The target is an anti-sigma factor antagonist from Candidatus Omnitrophota.

Target sequence: MHVAITEHSGVTVINIKGDIDINNSPEMKKFFDQVVREKRDKVLINLELVDYVDSSGLATLVEIYKKLRVYGGKLKLAKLSLKVKGLFEITKLNKLFDIVETESELYNFS

Starting nanobody, numbered sequentially along the chain: QVQLVETGGGLVQPGGSLRLSCTASGFSIRYSIATWYRQAPGKQRELVAVIINEGSMINYTDSVRGRFTISRDNTKNMVYLQMNSLKPEDTAVYYCNVYGLDSWGQGTQVTVSS

Predicted starting complex, target first:
């Protein structure tokens, strides 16, 4: 798993490549905690290169969602693969997260 | 190597109850997202229930909500489906699975008939 944090139009973008599971979600959490510690108000997690997420990975995503809400930060999840999108649908996590697909949606947090 | 074995099916009258068990071997279900599916004759396999962790983050298809309860015991490597108030429409082969696994067990037959 690889994580890169970039900036685009005032949005903090967390780019993740590879599977998210118990073996690497603690590393991903370190990057998430950095973003929260810096009090970033607009966060986009790019999941385009993620094909698998286990229960540990889902819990870590719910955690940053909750932590951002504490100080009014906003979270989007972007570009879910068909497999990951199916997971979010059966678990109903697609109703918790703001999930976006198109370029016009990615950086408009208003 | 990797196996999911469903048990607990049977013949039951409408309004009855059954508890299905799923035993996993060759991997730990602790971090898996566990599911129950069912397939009636001539129909596609459909989702019944999903459980992400013990006691929370659980969802059901609408037709079974309030009647069926999914649960798991990570120490026994088992997933369960308690089925109450059974209806003839619940007649199907029931399968457990985990998200990301491409193979299926034999399933267990549930038949609800008077």
């Amino acid at each position: 798993m690889h994580v890169a944090i970039t900036e685009h139009s005032g949005v903090t973008v967390i780019n993740i490549k590879g599977d998210i599971d118990i073996n690497n979600s603690p590393e991903m959490k370190k990057f998430f905690d950095q973003v929260v510690r810096e009090k970033r108000d607009k966060v986009l997690i790019n999941l385009e290169l993620v094909d698998y997420v286990d229960s540990s990975g889902l819990a870590t995503l719910v955690e940053i969602y909750k932590k951002l809400r504490v100080y009014g930060g906003k979270l989007k999840l972007a570009k879910l693969s068909l497999k990951v999108k199916g997971l979010f649908e059966i678990t109903k996590l697609n109703k918790l997260f703001d999930i976006v697909e198109t370029e016009s949606e990615l950086y408009n947090f208003s | 190597q990797v196996q999911l074995v469903e048990t607990g099916g049977g013949l039951v009258q409408p309004g009855g109850s059954l508890r299905l068990s799923c035993t996993a071997s060759g991997f730990s279900i602790r971090y898996s997202i566990a599911t129950w599916y069912r397939q009636a004759p001539g129909k596609q396999r459909e989702l019944v229930a999903v459980i992400i962790n013990e006691g929370s983050m659980i969802n059901y298809t609408d037709s079974v909500r309030g009647r069926f309860t999914i649960s798991r015991d990570n120490t026994k490597n088992m997933v369960y489906l308690q089925m109450n108030s059974l209806k003839p429409e619940d007649t199907a082969v029931y399968y457990c699975n985990v998200y990301g696994l491409d193979s299926w067990g034999q399933g267990t037959q549930v038949t609800v008939s008077s």

The structures and binding changes described here all come from a model's predictions, and none has been measured.

In the first round, N59I is predicted to diminish binding. The binder's N59, in CDR2, hydrogen-bonds to the backbone of target I90 and rests against target K92. Isoleucine has no polar group to make that bond, which may explain why the variant cannot be placed reliably on the target. The starting design remains the baseline.

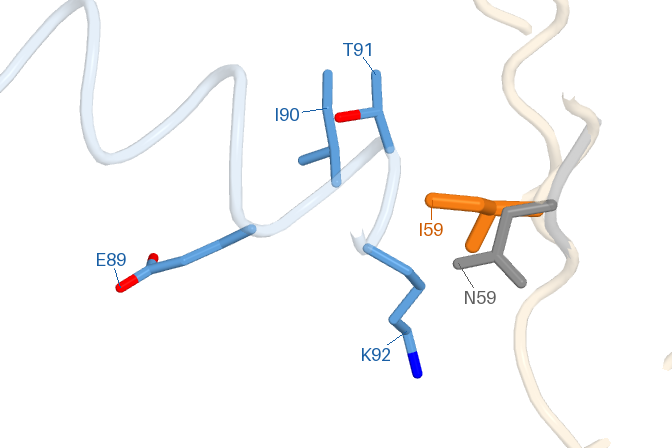
N59I, overlaid on the earlier design's pose near target E89, I90, T91 and K92, with the old side chain gray, the new one orange and target residues blue. Each close-up shows one of several predicted models, with close polar atoms joined by dashes; the text follows the consensus of the predictions, so the two can differ.

Predicted binding also diminishes with S32H, in CDR1. The serine only grazes target S55, and with histidine the docking becomes uncertain. A rigid ring may be awkward here, but so faint a contact explains little. The swap is dropped.

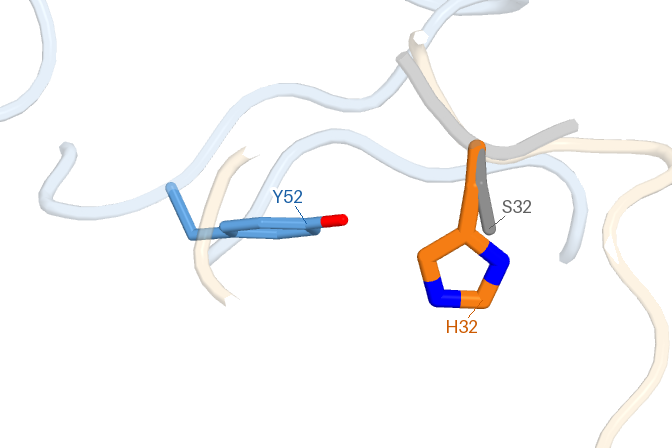
S32H, shown with target Y52.

T35I leaves predicted binding essentially unchanged. Threonine at this CDR1 position skims target I90, while the more hydrophobic isoleucine settles against it. The closer contact brings no evident benefit, so the baseline keeps T35.

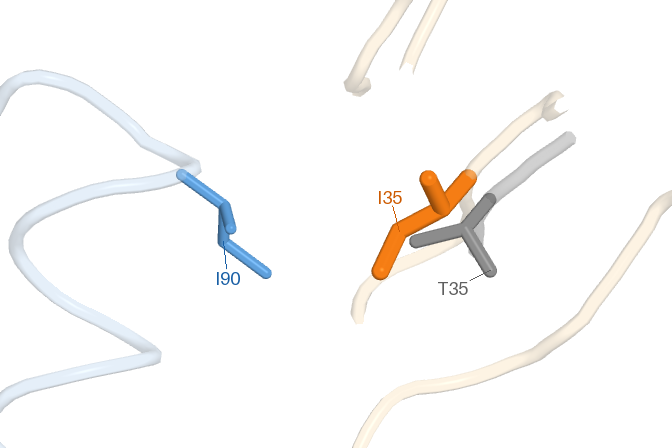
T35I, shown with target I90.

The CDR2 swap I52V is predicted to boost binding greatly. The binder's isoleucine lies against target S55, L58 and T91. Valine, one carbon smaller, keeps S55 and L58 but lets go of T91, which binder N59 now touches. A plausible reading is that trimming the side chain lets CDR2 seat better against the target's helices while staying hydrophobic beside L58. This variant becomes the baseline.

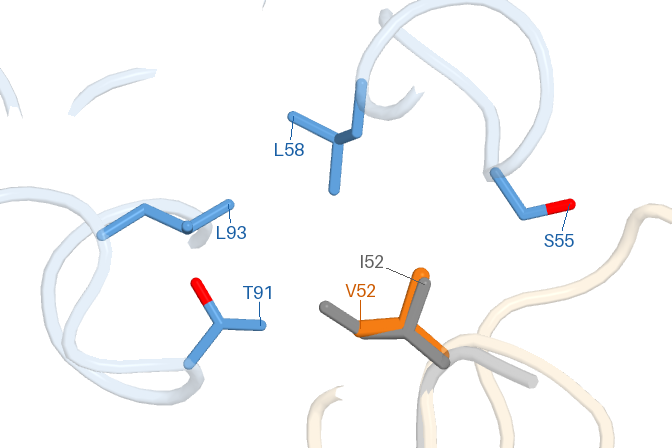
I52V, shown with target S55, L58, T91 and L93.

With G100P, in CDR3, predicted binding diminishes sharply. The glycine just brushes target Y52, and the proline variant finds no dependable placement. Glycine can adopt backbone angles that other residues resist, so its value may lie in shaping the loop. G100 stays.

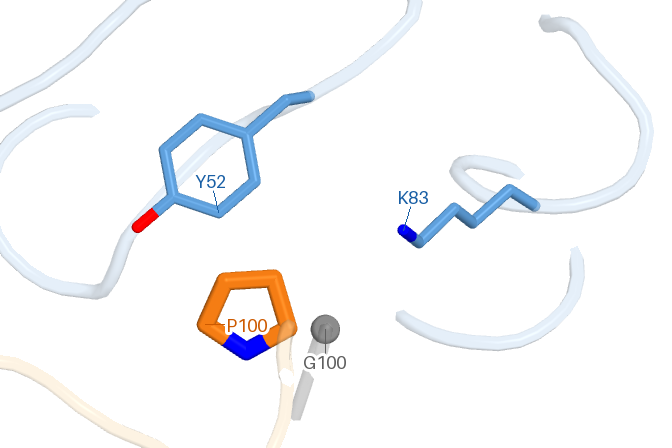
G100P, shown with target Y52 and K83.

N59E is predicted to diminish binding severely. In the current baseline, the asparagine touches target T91 and K92 and bonds to the backbone of target I90; with glutamate, the binding arrangement is unresolved. A negative charge might seem suited to a neighboring lysine, but glutamate is longer and normally cannot donate a hydrogen bond. Like isoleucine, it probably fails to replace the amide, and it is set aside.

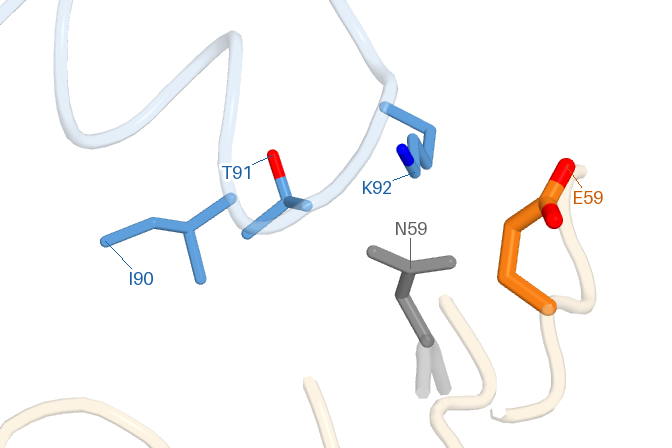
N59E, shown with target I90, T91 and K92.

Y31R brings a large predicted drop in binding. This CDR1 tyrosine leans on target I22, and its main chain hydrogen-bonds to target S55, including a backbone-to-backbone bond. The arginine variant has no trustworthy pose. Arginine could in principle keep those bonds, so the likelier problem is putting a flexible, charged side chain beside hydrophobic I22. The baseline stands.

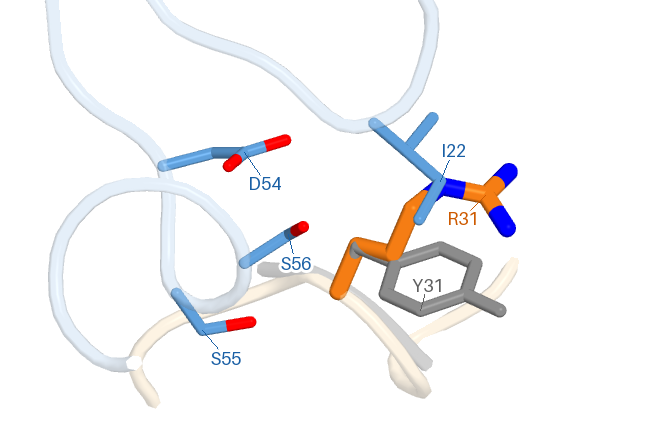
Y31R, shown with target I22, D54, S55 and S56.

The next round, N59H, is predicted to diminish binding steeply. The asparagine's contacts with target I90, T91 and K92 give way to an uncertain placement. Histidine can donate a hydrogen bond, but its ring is bulkier and holds the donor in a different position. Taken with isoleucine and glutamate, this suggests that the site needs asparagine's particular size and bonding geometry, and N59 is retained.

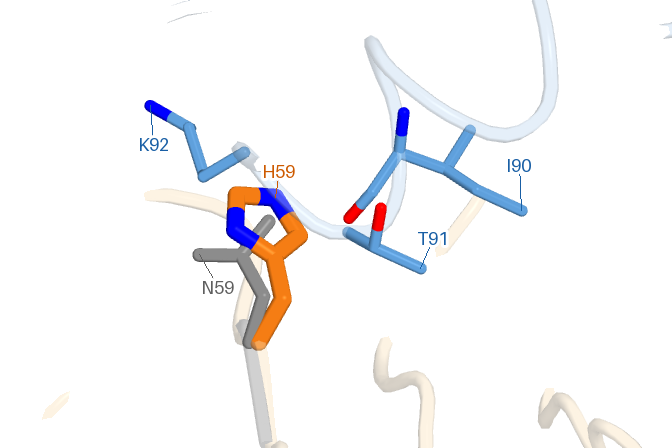
N59H, overlaid on the earlier design's pose near target I90, T91 and K92.

For Y99M, in CDR3, the prediction is greatly diminished binding. The tyrosine nestles against target Y52, K83 and L87 and hydrogen-bonds to the backbone of K83. With methionine, the model cannot settle on a complex. Both the ring and the hydroxyl disappear at once, so this round alone cannot say which matters. The swap is discarded.

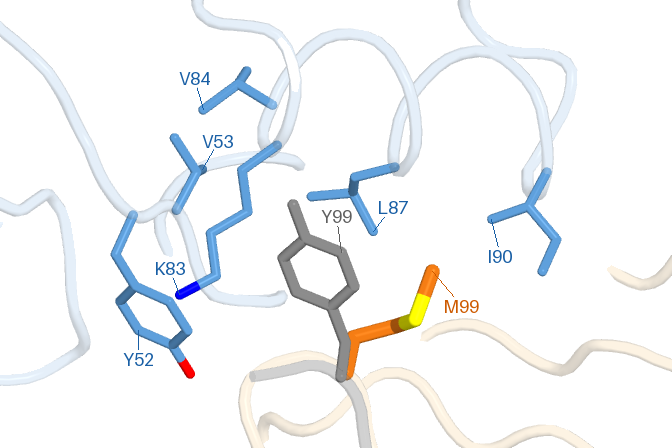
Y99M, shown with target Y52, V53, K83, V84, L87 and I90.

Y99F is predicted to boost binding. Phenylalanine keeps the contacts with target Y52, K83 and L87 and gives up the hydrogen bond. That points to the ring as the feature methionine lacked. The hydroxyl may cost more to pull out of water than its bond repays in these largely nonpolar surroundings. F99 joins V52 in the baseline.

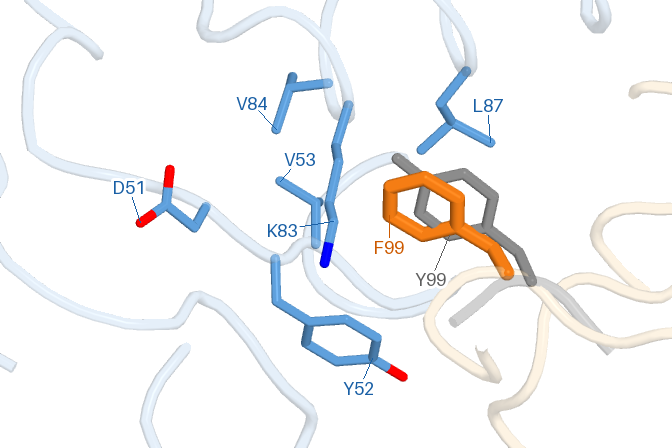
Y99F, shown with target D51, Y52, V53, K83, V84 and L87.

Predicted binding gets a boost from S32K. In this baseline the serine has no consistent contact with the target, whereas lysine lightly touches target Y52 and S55. Its flexible chain may fit along the edge of the interface more easily than histidine's ring, although histidine was tried on an earlier baseline. Such light contacts do not really account for the gain. K32 is carried forward.

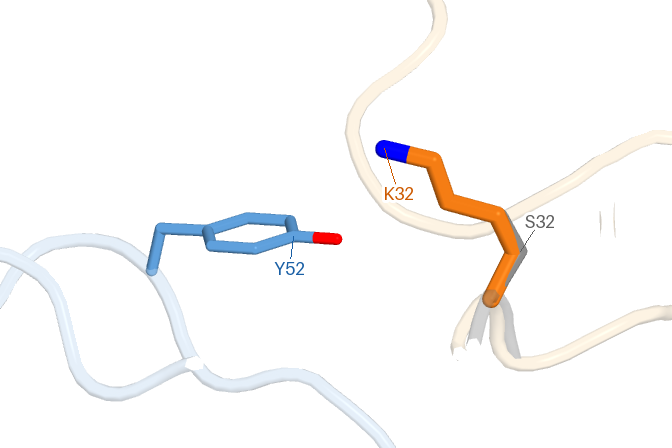
S32K, shown with target Y52.

Tried on this updated baseline, Y31R is again predicted to diminish binding sharply. This time the variant has a defined pose, in which arginine keeps the tyrosine's contact with target I22 and its main-chain bonds to target S55. The contacts alone therefore do not explain the loss. Perhaps a broad aromatic face covers I22 better than a charged chain can. Y31 stays.

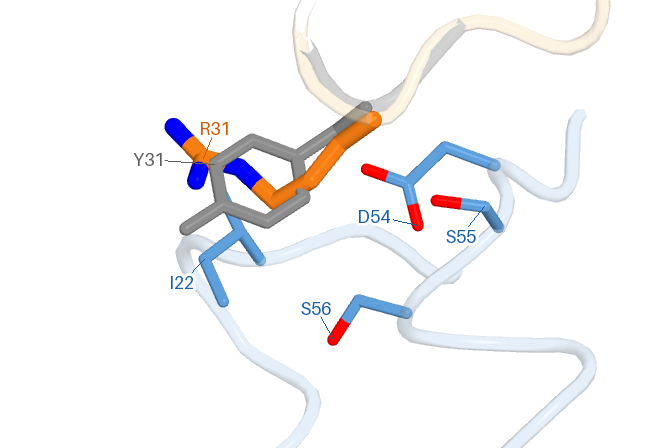
Y31R on the updated baseline, shown with target I22, D54, S55 and S56.

G100L is predicted to diminish binding heavily. The glycine's faint touch on target Y52 is replaced by no clear docking at all. Since leucine and proline both fare badly, this CDR3 position probably needs glycine's backbone freedom or has no room for a side chain. The baseline is unchanged.

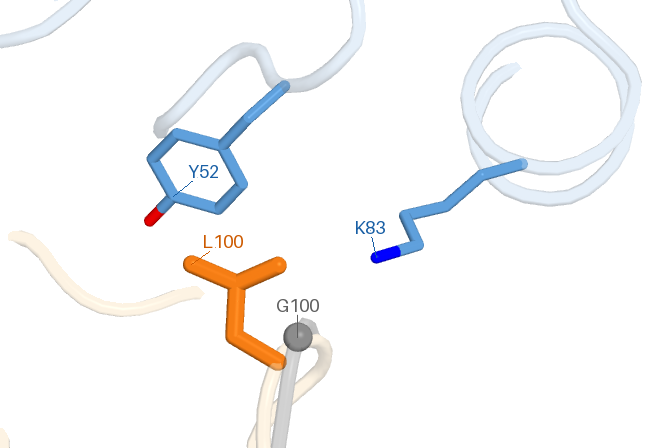
G100L, shown with target Y52 and K83.

D102E makes no appreciable difference to predicted binding. Neither residue at this CDR3 position holds a lasting contact with the target, and the swap preserves the negative charge, so a neutral result is reasonable. The baseline keeps D102.

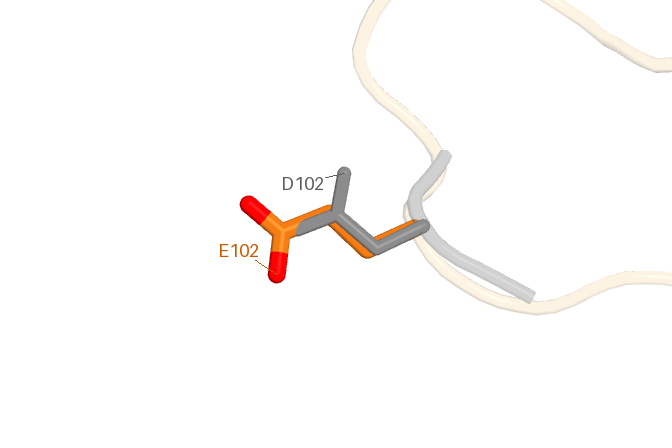
D102E, with no target residue close enough to be drawn.

F99I leads to a steep fall in predicted binding. Phenylalanine reaches target Y52, K83 and L87, but the shorter, branched isoleucine touches only L87. Together with the methionine result, this suggests that hydrophobicity is not enough and that an aromatic ring is needed to span the site. F99 remains.

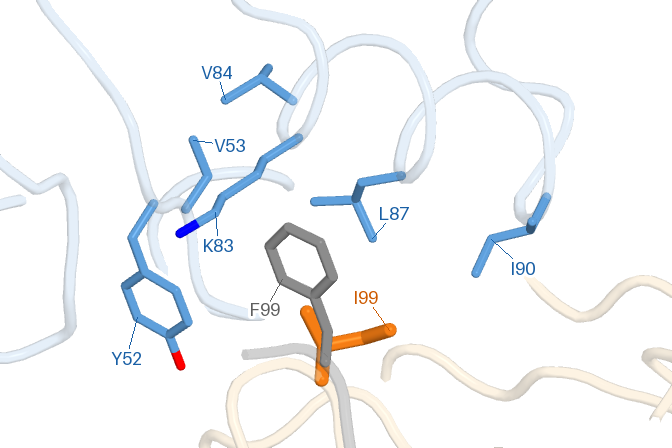
F99I, shown with target Y52, V53, K83, V84, L87 and I90.

Y31S is predicted to diminish binding, though less severely than arginine. Serine still touches target I22, preserves the main-chain bonds to target S55 and adds a hydrogen bond to target D54. The new bond apparently cannot make up for the missing ring, which fits the idea that I22 is best covered by a broad aromatic surface. The swap is not kept.

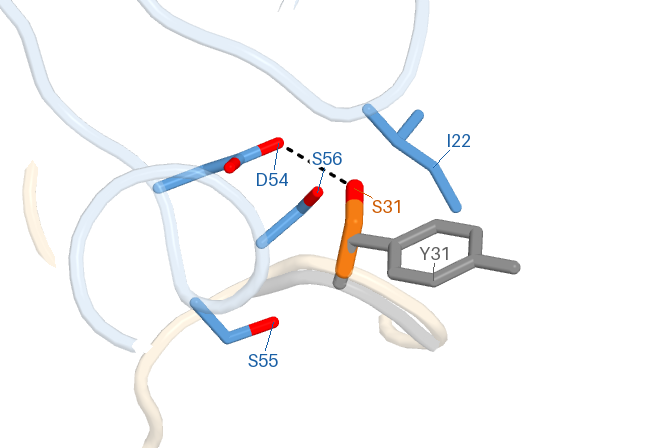
Y31S, shown with target I22, D54, S55 and S56.

The best design overall carries S32K+I52V+Y99F. It is predicted to bind far better than the starting nanobody, with a confidently modelled interface.

Final sequence: QVQLVETGGGLVQPGGSLRLSCTASGFSIRYKIATWYRQAPGKQRELVAVIVNEGSMINYTDSVRGRFTISRDNTKNMVYLQMNSLKPEDTAVYYCNVFGLDSWGQGTQVTVSS

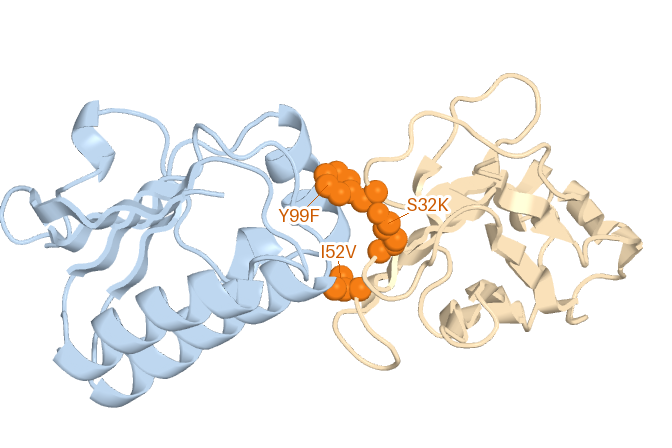
The whole final complex, with the target pale blue, the binder pale orange and the side chains that differ from the start as orange spheres.

For this target, the predictions favor a binder that covers a largely hydrophobic, helical surface with closely fitted side chains. Binder position 99 wants an aromatic ring against target Y52, K83 and L87, preferably phenylalanine. Position 52 does better with compact valine than with isoleucine beside target S55 and L58. Position 31 favors tyrosine over target I22, with its main chain bonded to target S55, and position 59 favors asparagine, bonded to the backbone of target I90. Glycine suits position 100, and lysine helps at 32 for reasons the contacts leave unclear.

The binder's I33, L47, V50 and M57 supply the remaining hydrophobic contacts, covering target L58, L87, I90 and L93, but they were never varied, so their preferences are untested. The predictions argue against losing the ring at 31 or 99, replacing N59 or G100, and putting histidine at 32. They also caution against valuing a contact for its own sake: a closer touch at 35 gains nothing, and the favored residue at 99 gives up a hydrogen bond.